Student: A tryptophan on one of the target's helices lies against the framework of a nanobody, our binder. The target is a Penicillium short-chain dehydrogenase/reductase, possibly just one domain.

Target sequence: MTPTIASVTGANRGLGFGLLKLLMAKPNYAVVAAVRDPAHPTAKDLSQLSTGEGSRIIAINKGDDHVGNAVTNAGIAKVYALVKDFKRANALENIEVNILSVVFLDQATRPLLGKSISKPVYSIIGSRAGGLGCQPPVPSAAYGASKSILPWYGVRNNSEDKWLNTFVLDSGWVQTDMGNGVAKRWGLESAPDTVDKSTSGMVDLIVNGTKQQYGGKVILNSGKVQEW

Starting nanobody: QVQLQESGGGLVQAGGSLRLSCAVSGIIDDDYMVYWYRQAPGKQRELVAIIYYNGGTAYADSAKGRFTISRDNTKNTVYLQMDNLKPEDTAVYYCNAFDPRRTYWGQGTQVTVSS

Backbone model:
Amino acid sequence: MTPTIASVTGANRGLGFGLLKLLMAKPNYAVVAAVRDPAHPTAKDLSQLSTGEGSRIIAINKGDDHVGNAVTNAGIAKVYALVKDFKRANALENIEVNILSVVFLDQATRPLLGKSISKPVYSIIGSRAGGLGCQPPVPSAAYGASKSILPWYGVRNNSEDKWLNTFVLDSGWVQTDMGNGVAKRWGLESAPDTVDKSTSGMVDLIVNGTKQQYGGKVILNSGKVQEW
Amino acid sequence: QVQLQESGGGLVQAGGSLRLSCAVSGIIDDDYMVYWYRQAPGKQRELVAIIYYNGGTAYADSAKGRFTISRDNTKNTVYLQMDNLKPEDTAVYYCNAFDPRRTYWGQGTQVTVSS
Repeated sequence: MTPTIASVTGANRGLGFGLLKLLMAKPNYAVVAAVRDPAHPTAKDLSQLSTGEGSRIIAINKGDDHVGNAVTNAGIAKVYALVKDFKRANALENIEVNILSVVFLDQATRPLLGKSISKPVYSIIGSRAGGLGCQPPVPSAAYGASKSILPWYGVRNNSEDKWLNTFVLDSGWVQTDMGNGVAKRWGLESAPDTVDKSTSGMVDLIVNGTKQQYGGKVILNSGKVQEW
Repeated sequence: QVQLQESGGGLVQAGGSLRLSCAVSGIIDDDYMVYWYRQAPGKQRELVAIIYYNGGTAYADSAKGRFTISRDNTKNTVYLQMDNLKPEDTAVYYCNAFDPRRTYWGQGTQVTVSS
């Protein structure tokens, strides 16, 4: 039986691992994971995950293993800056990591996604910081700008590829290194949402969401469609 | 139009308790979240507690263990229970509601903690 093929991109390492773990526990899933080096210890950790009946990991030797680091570094330096204060280098770094990696990962995974017997999913981890109509009051000029294009790409990719369900997920404000770093900058001890709660919500959307329901949209981890 | 009304402030002795309310009226998206801020005279406004749309909570270090944020969706009201109050907690407390469309602010309620 040919499995359902899914790919998730744009997640930081901790969030991405949590998503893969839960998806791999589902039966008949082939989850595409982009790694920089298939022999790397992280890739071996993925191969040891408990899997549902007929499910497997397909590792692609092309990924930006700096995606999480770039966002974290930018968040510590000037990513939290006001528009008047942020630097060109931060802007370019966020564009490379948050925008271009999403496009090229889609191109790299497309041959495998096209082999799925059920409608495959390409989900993109976005952020409310990139919203146009409802931005949180946090200085995030470089990061927020880089995340604002993802809904546009989601709409276009979903429309261009009728065979593929493309949508953007908003993970929420999650207790990852990045999410807690933002929280501490605001004087909070931690972010308000756990990794488990966020990833469980997003996996449910990946597994159960149809192109008709979610294609081309931004969806909160609660299942609510977000205007952008 | 959405309106926020804080209440429950007042004068209290150190060690005492107060419960602040933030009543949300009007049509608001049910995925809204509420931030409690406070501002003491001559100081910058600081975030005290958040309740997220899915019920998750977070607290400032100065508030953890003493303050509890909660929500009653049947009354569209968010509460800030403040226990073991200290003179340093004296401030105007504001609620700020945030939904996917926009941000809403209350007028504030004064909390004064005497030694």

How should I read what follows?

Tutor: Every structure and outcome is a computer prediction of binding, with nothing measured. That tryptophan is the target's Trp186, touching binder Leu47. Numbering runs sequentially along each chain, without an antibody scheme. Each variant mutates the binder and is compared with the parent sequence, the best design so far.

Student: What happens with aspartate 99 to leucine? This CDR3 residue only grazes target Cys134.

Tutor: It is predicted to stabilize the complex and joins the parent sequence. Leucine also just grazes Cys134, but binder Arg101 gains a salt bridge to target Glu227, while binder Asp30 loses one to target Lys224. Removing the charge may let the loop settle differently, though the leucine's own contacts explain little.

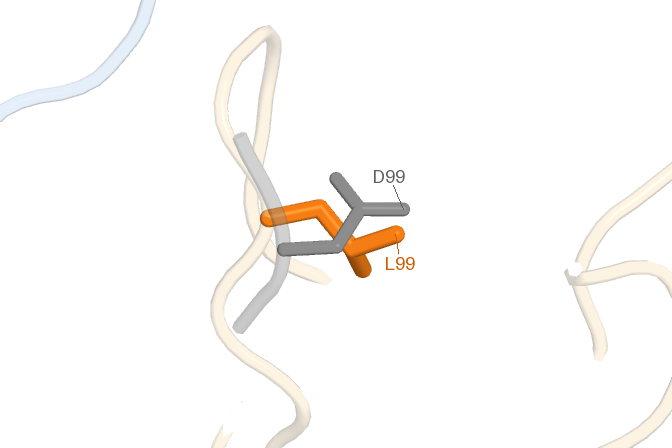
Aspartate 99 to leucine, with the old side chain gray and the new one orange; target residues, blue in these close-ups, are too distant to appear here. Each close-up shows one of several predicted models, with close polar atoms joined by dashes; the text follows the consensus of the predictions, so the two can differ.

Student: And tyrosine 52 to threonine, in CDR2? The tyrosine rests against target Gly172, Trp173, Pro192 and Asp193, and hydrogen-bonds to the Trp173 backbone.

Tutor: The modelled interaction gets stronger, so threonine is carried forward. It keeps only Pro192 and Asp193, and hydrogen-bonds to the latter. Binder Asn54 switches its hydrogen bond from Asp193 to target Asn221, and binder Thr57 forms a backbone hydrogen bond with Pro192. A smaller side chain probably lets CDR2 sit closer.

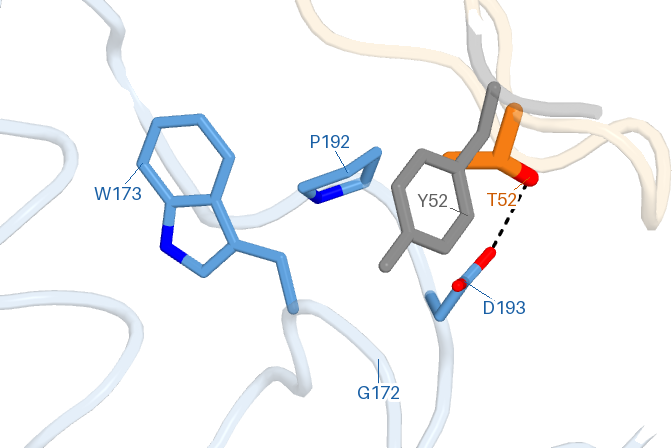
Tyrosine 52 to threonine, with target Gly172, Trp173, Pro192 and Asp193.

Student: What about alanine 58 to lysine? The alanine lies against target Leu188 and Pro192.

Tutor: This variant is expected to be a much weaker binder, and the alanine stays. The complex has no reliable predicted arrangement, so there are no new contacts to read. A long, charged side chain plausibly cannot fit where a methyl group meets two nonpolar residues.

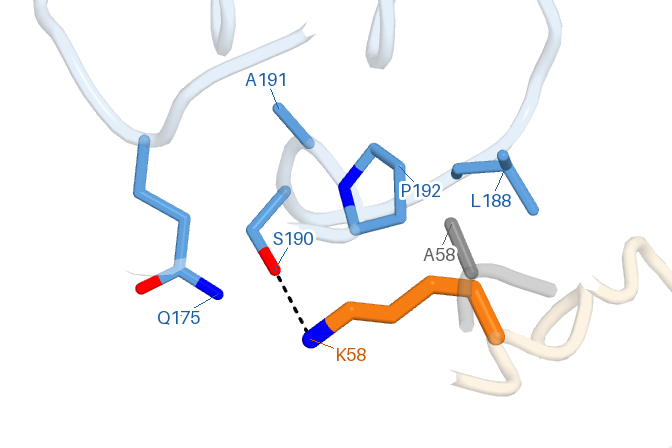
Alanine 58 to lysine, with target Gln175, Leu188, Ser190, Ala191 and Pro192.

Student: Arginine 101 in CDR3 touches target Glu227 and forms a salt bridge with it. How does arginine 101 to lysine fare?

Tutor: Predicted binding is about the same, and the parent sequence stands. Lysine keeps both the contact and the salt bridge, as one might expect from another long, positive side chain.

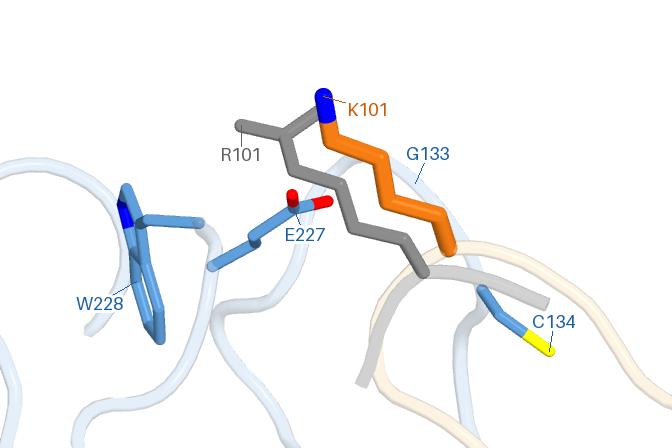
Arginine 101 to lysine, with target Gly133, Cys134, Glu227 and Trp228.

Student: Then phenylalanine 98 to leucine? The ring meets target Arg128, Cys134, Gln135 and Pro136.

Tutor: The modelled interaction hardly changes, so the mutation is left behind. Leucine reaches all of those except Gln135. A few contacts elsewhere drop out, including binder Tyr35 with target Trp186. This patch apparently accepts a nonpolar side chain without a ring.

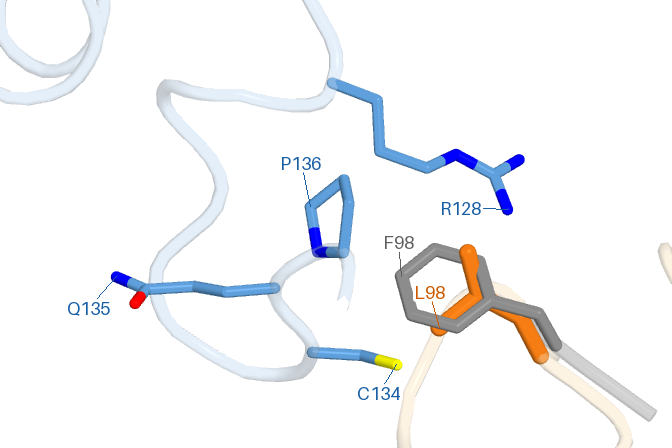
Phenylalanine 98 to leucine, with target Arg128, Cys134, Gln135 and Pro136.

Student: What does proline 100 to glycine do? The proline sits against target Arg128 and Gln226, and its backbone hydrogen-bonds to that of target Cys134.

Tutor: That is predicted to destabilize the complex, so proline remains. Glycine merely brushes Gln226, the backbone bond disappears, and binder Arg101 loses its salt bridge. Proline likely supplies both a contact surface and a stiff CDR3, and flexible glycine offers neither.

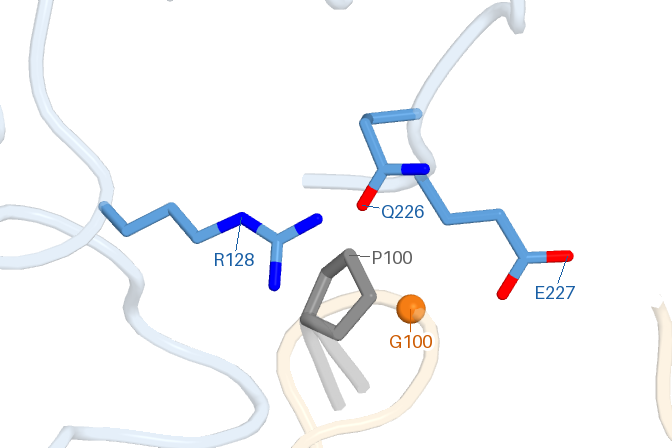
Proline 100 to glycine, with target Arg128, Gln226 and Glu227.

Student: In CDR1, what about aspartate 31 to tryptophan? The aspartate touches target Leu220 and Lys224.

Tutor: It is expected neither to help nor to hurt, and is not kept. Tryptophan lies against target Ser222 and Lys224, while binder Thr57 loses its backbone bond to target Pro192. There seems to be room for bulk here, but no net reward.

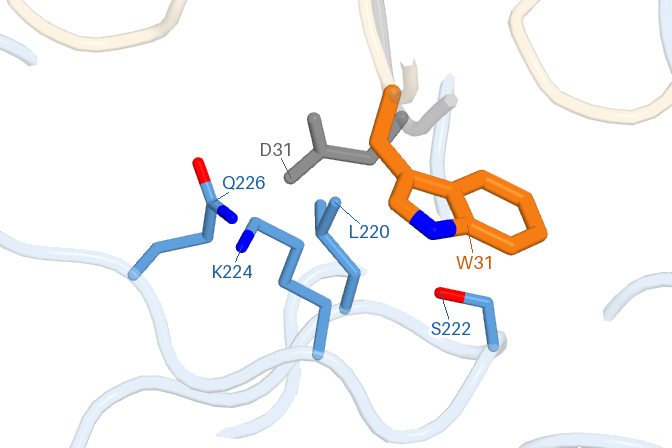
Aspartate 31 to tryptophan, with target Leu220, Ser222, Lys224 and Gln226.

Student: What comes of threonine 52 to histidine? The threonine contacts target Pro192 and Asp193, with a hydrogen bond to the aspartate.

Tutor: The modelled interaction gets weaker, and threonine holds its place. Histidine makes the same contacts, hydrogen bond included, so those cannot explain the difference. However, binder Asn54 moves from target Asn221 back to Asp193, its partner when position 52 is tyrosine. Both rings may keep CDR2 from settling as it does with threonine.

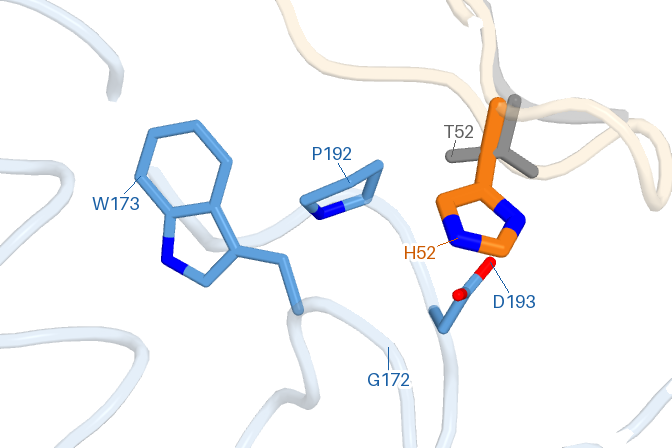
Threonine 52 to histidine, with target Gly172, Trp173, Pro192 and Asp193.

Student: And phenylalanine 98 to tryptophan, starting again from the ring against target Arg128, Cys134, Gln135 and Pro136?

Tutor: Predicted stability stays about level, so phenylalanine remains. Tryptophan gives up Arg128 and reaches target Pro137 instead. Taken with the leucine variant, this suggests a patch that tolerates nonpolar side chains of quite different sizes.

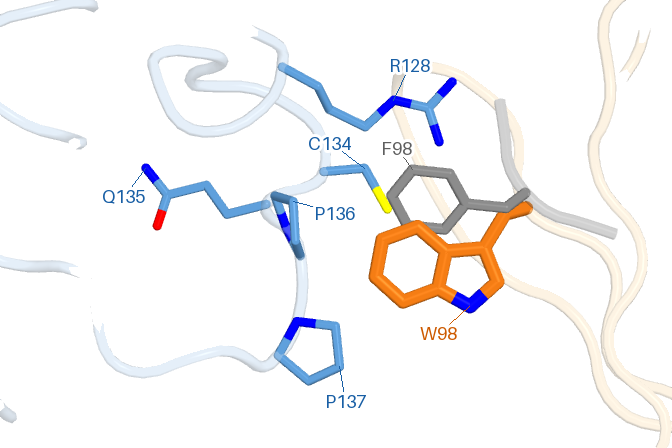
Phenylalanine 98 to tryptophan, with target Arg128, Cys134, Gln135, Pro136 and Pro137.

Student: Aspartate 29 in CDR1 lies against target Lys224 in a salt bridge. What about aspartate 29 to glutamate?

Tutor: The variant is expected to bind about as well as the parent sequence, which stays. Glutamate scarcely reaches Lys224, and the bridge is gone. That pairing probably contributes little, as is common for charges open to water.

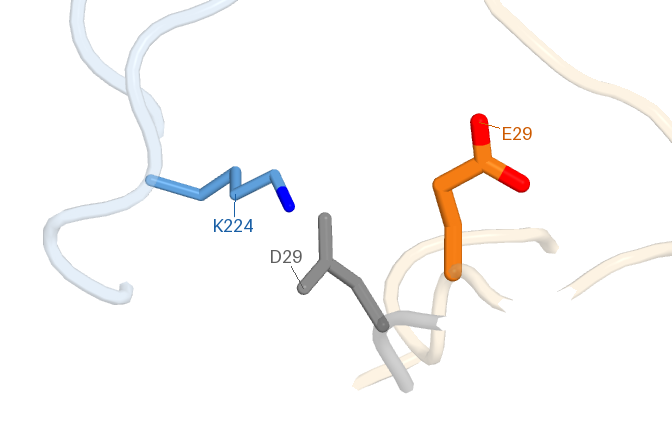
Aspartate 29 to glutamate, with target Lys224.

Student: How about glycine 56 to phenylalanine? This CDR2 glycine is only in light contact with target Pro192, Asp193 and Lys197.

Tutor: It is predicted to destabilize the complex severely and is discarded. No trustworthy placement of the binder emerges, so the cause is uncertain. The ring may collide with the target, or the loop may need a backbone shape that only glycine adopts easily.

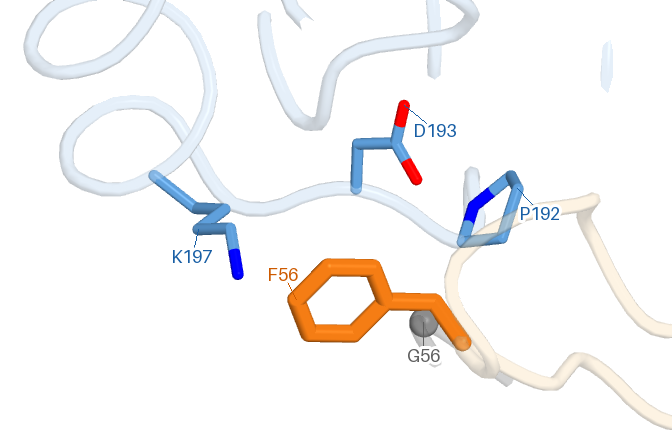
Glycine 56 to phenylalanine, with target Pro192, Asp193 and Lys197.

Student: Next door, what does glycine 55 to arginine do? The glycine just skims target Lys197.

Tutor: Modelled binding is essentially unchanged, and the parent sequence stands. Arginine also only skims Lys197. It may point into solvent, which would explain why its bulk and like charge are tolerated.

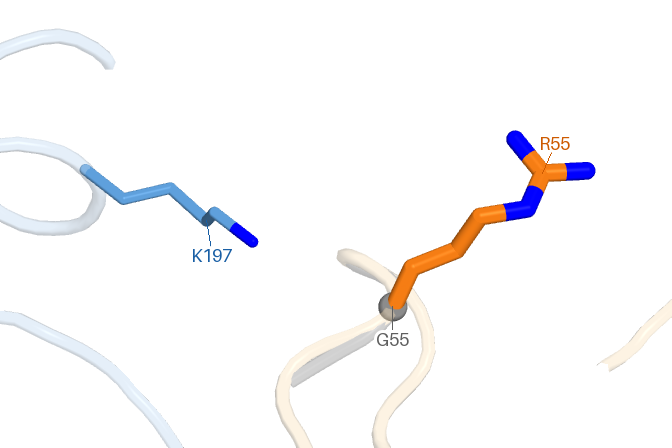
Glycine 55 to arginine, with target Lys197.

Student: What about arginine 101 to asparagine, at the residue salt-bridged to target Glu227?

Tutor: No real change is predicted, and arginine stays. Asparagine loses the bridge and only brushes target Gly133, Cys134 and Glu227. Meanwhile, binder Asp30 replaces Asp29 as the partner of target Lys224. The Glu227 bridge thus looks dispensable, which cautions against crediting it for the effect of leucine 99 or blaming its loss for that of glycine 100.

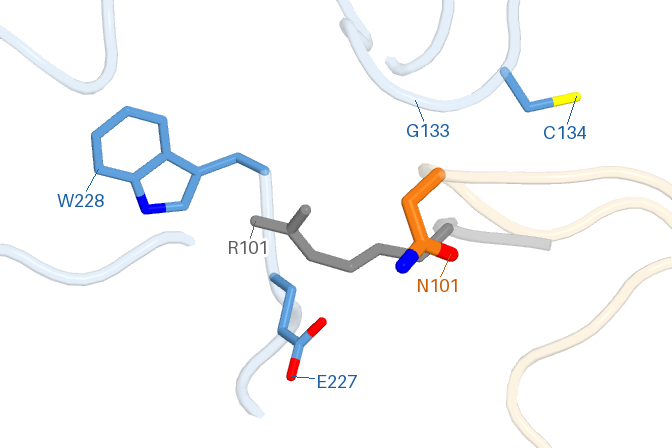
Arginine 101 to asparagine, with target Gly133, Cys134, Glu227 and Trp228.

Student: And methionine 33 to aspartate, in CDR1? The methionine makes only glancing contact with target Arg128.

Tutor: This is expected to help, and it enters the parent sequence. Aspartate forms a salt bridge with Arg128. Binder Asp31 also leaves target Leu220 and hydrogen-bonds to Ser222, while binder Tyr53 gains contact with target Asn221. The likely reason is that a negative charge complements the arginine as methionine cannot.

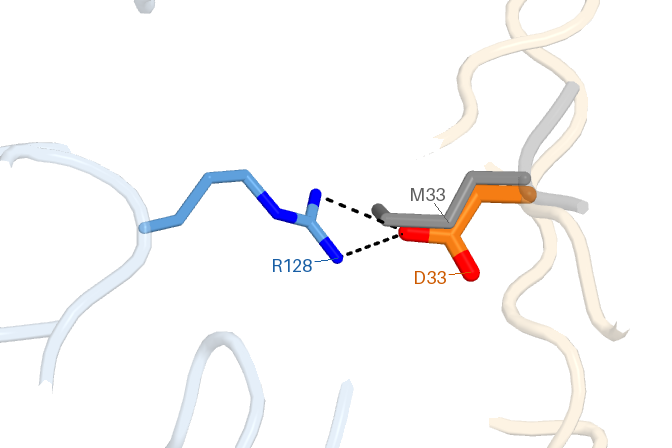
Methionine 33 to aspartate, with target Arg128.

Student: Which design is best overall?

Tutor: The one combining aspartate 99 to leucine, tyrosine 52 to threonine and methionine 33 to aspartate. It is expected to be a much stronger binder than the starting nanobody, though its interface is predicted with only moderate confidence.

Final sequence: QVQLQESGGGLVQAGGSLRLSCAVSGIIDDDYDVYWYRQAPGKQRELVAIITYNGGTAYADSAKGRFTISRDNTKNTVYLQMDNLKPEDTAVYYCNAFLPRRTYWGQGTQVTVSS

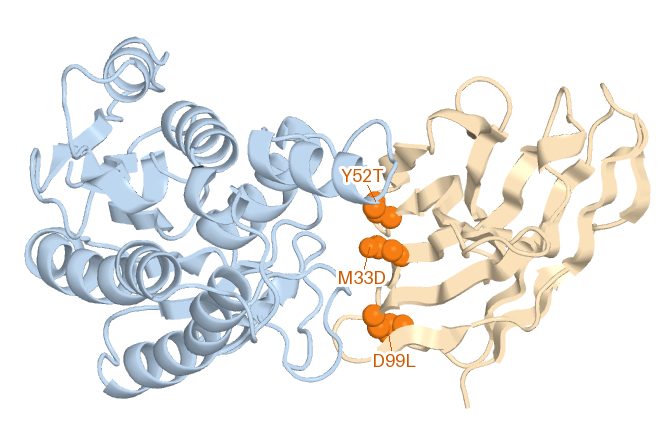
The whole final complex, with the target pale blue, the binder pale orange and the side chains that differ from the start as orange spheres.

Student: So what does this target want from a binder?

Tutor: The predictions favor a close-fitting CDR2 against target Pro192 and Asp193, with small, polar threonine at binder position 52, glycine at 56 and alanine at 58. They also favor aspartate at 33 facing target Arg128 and, in CDR3, leucine over aspartate at 99 and proline at 100. Position 98 accepts several nonpolar side chains, while 29, 31, 55 and 101 tolerate the substitutions tried.

Binder Tyr35, Leu47 and Ile50 cover the target's nonpolar Trp173, Trp186 and Leu188, and binder Lys64 pairs with target Glu189, although no variant tests those positions. The predictions argue against rings at 52 or 56, a long charged side chain at 58, and glycine at 100.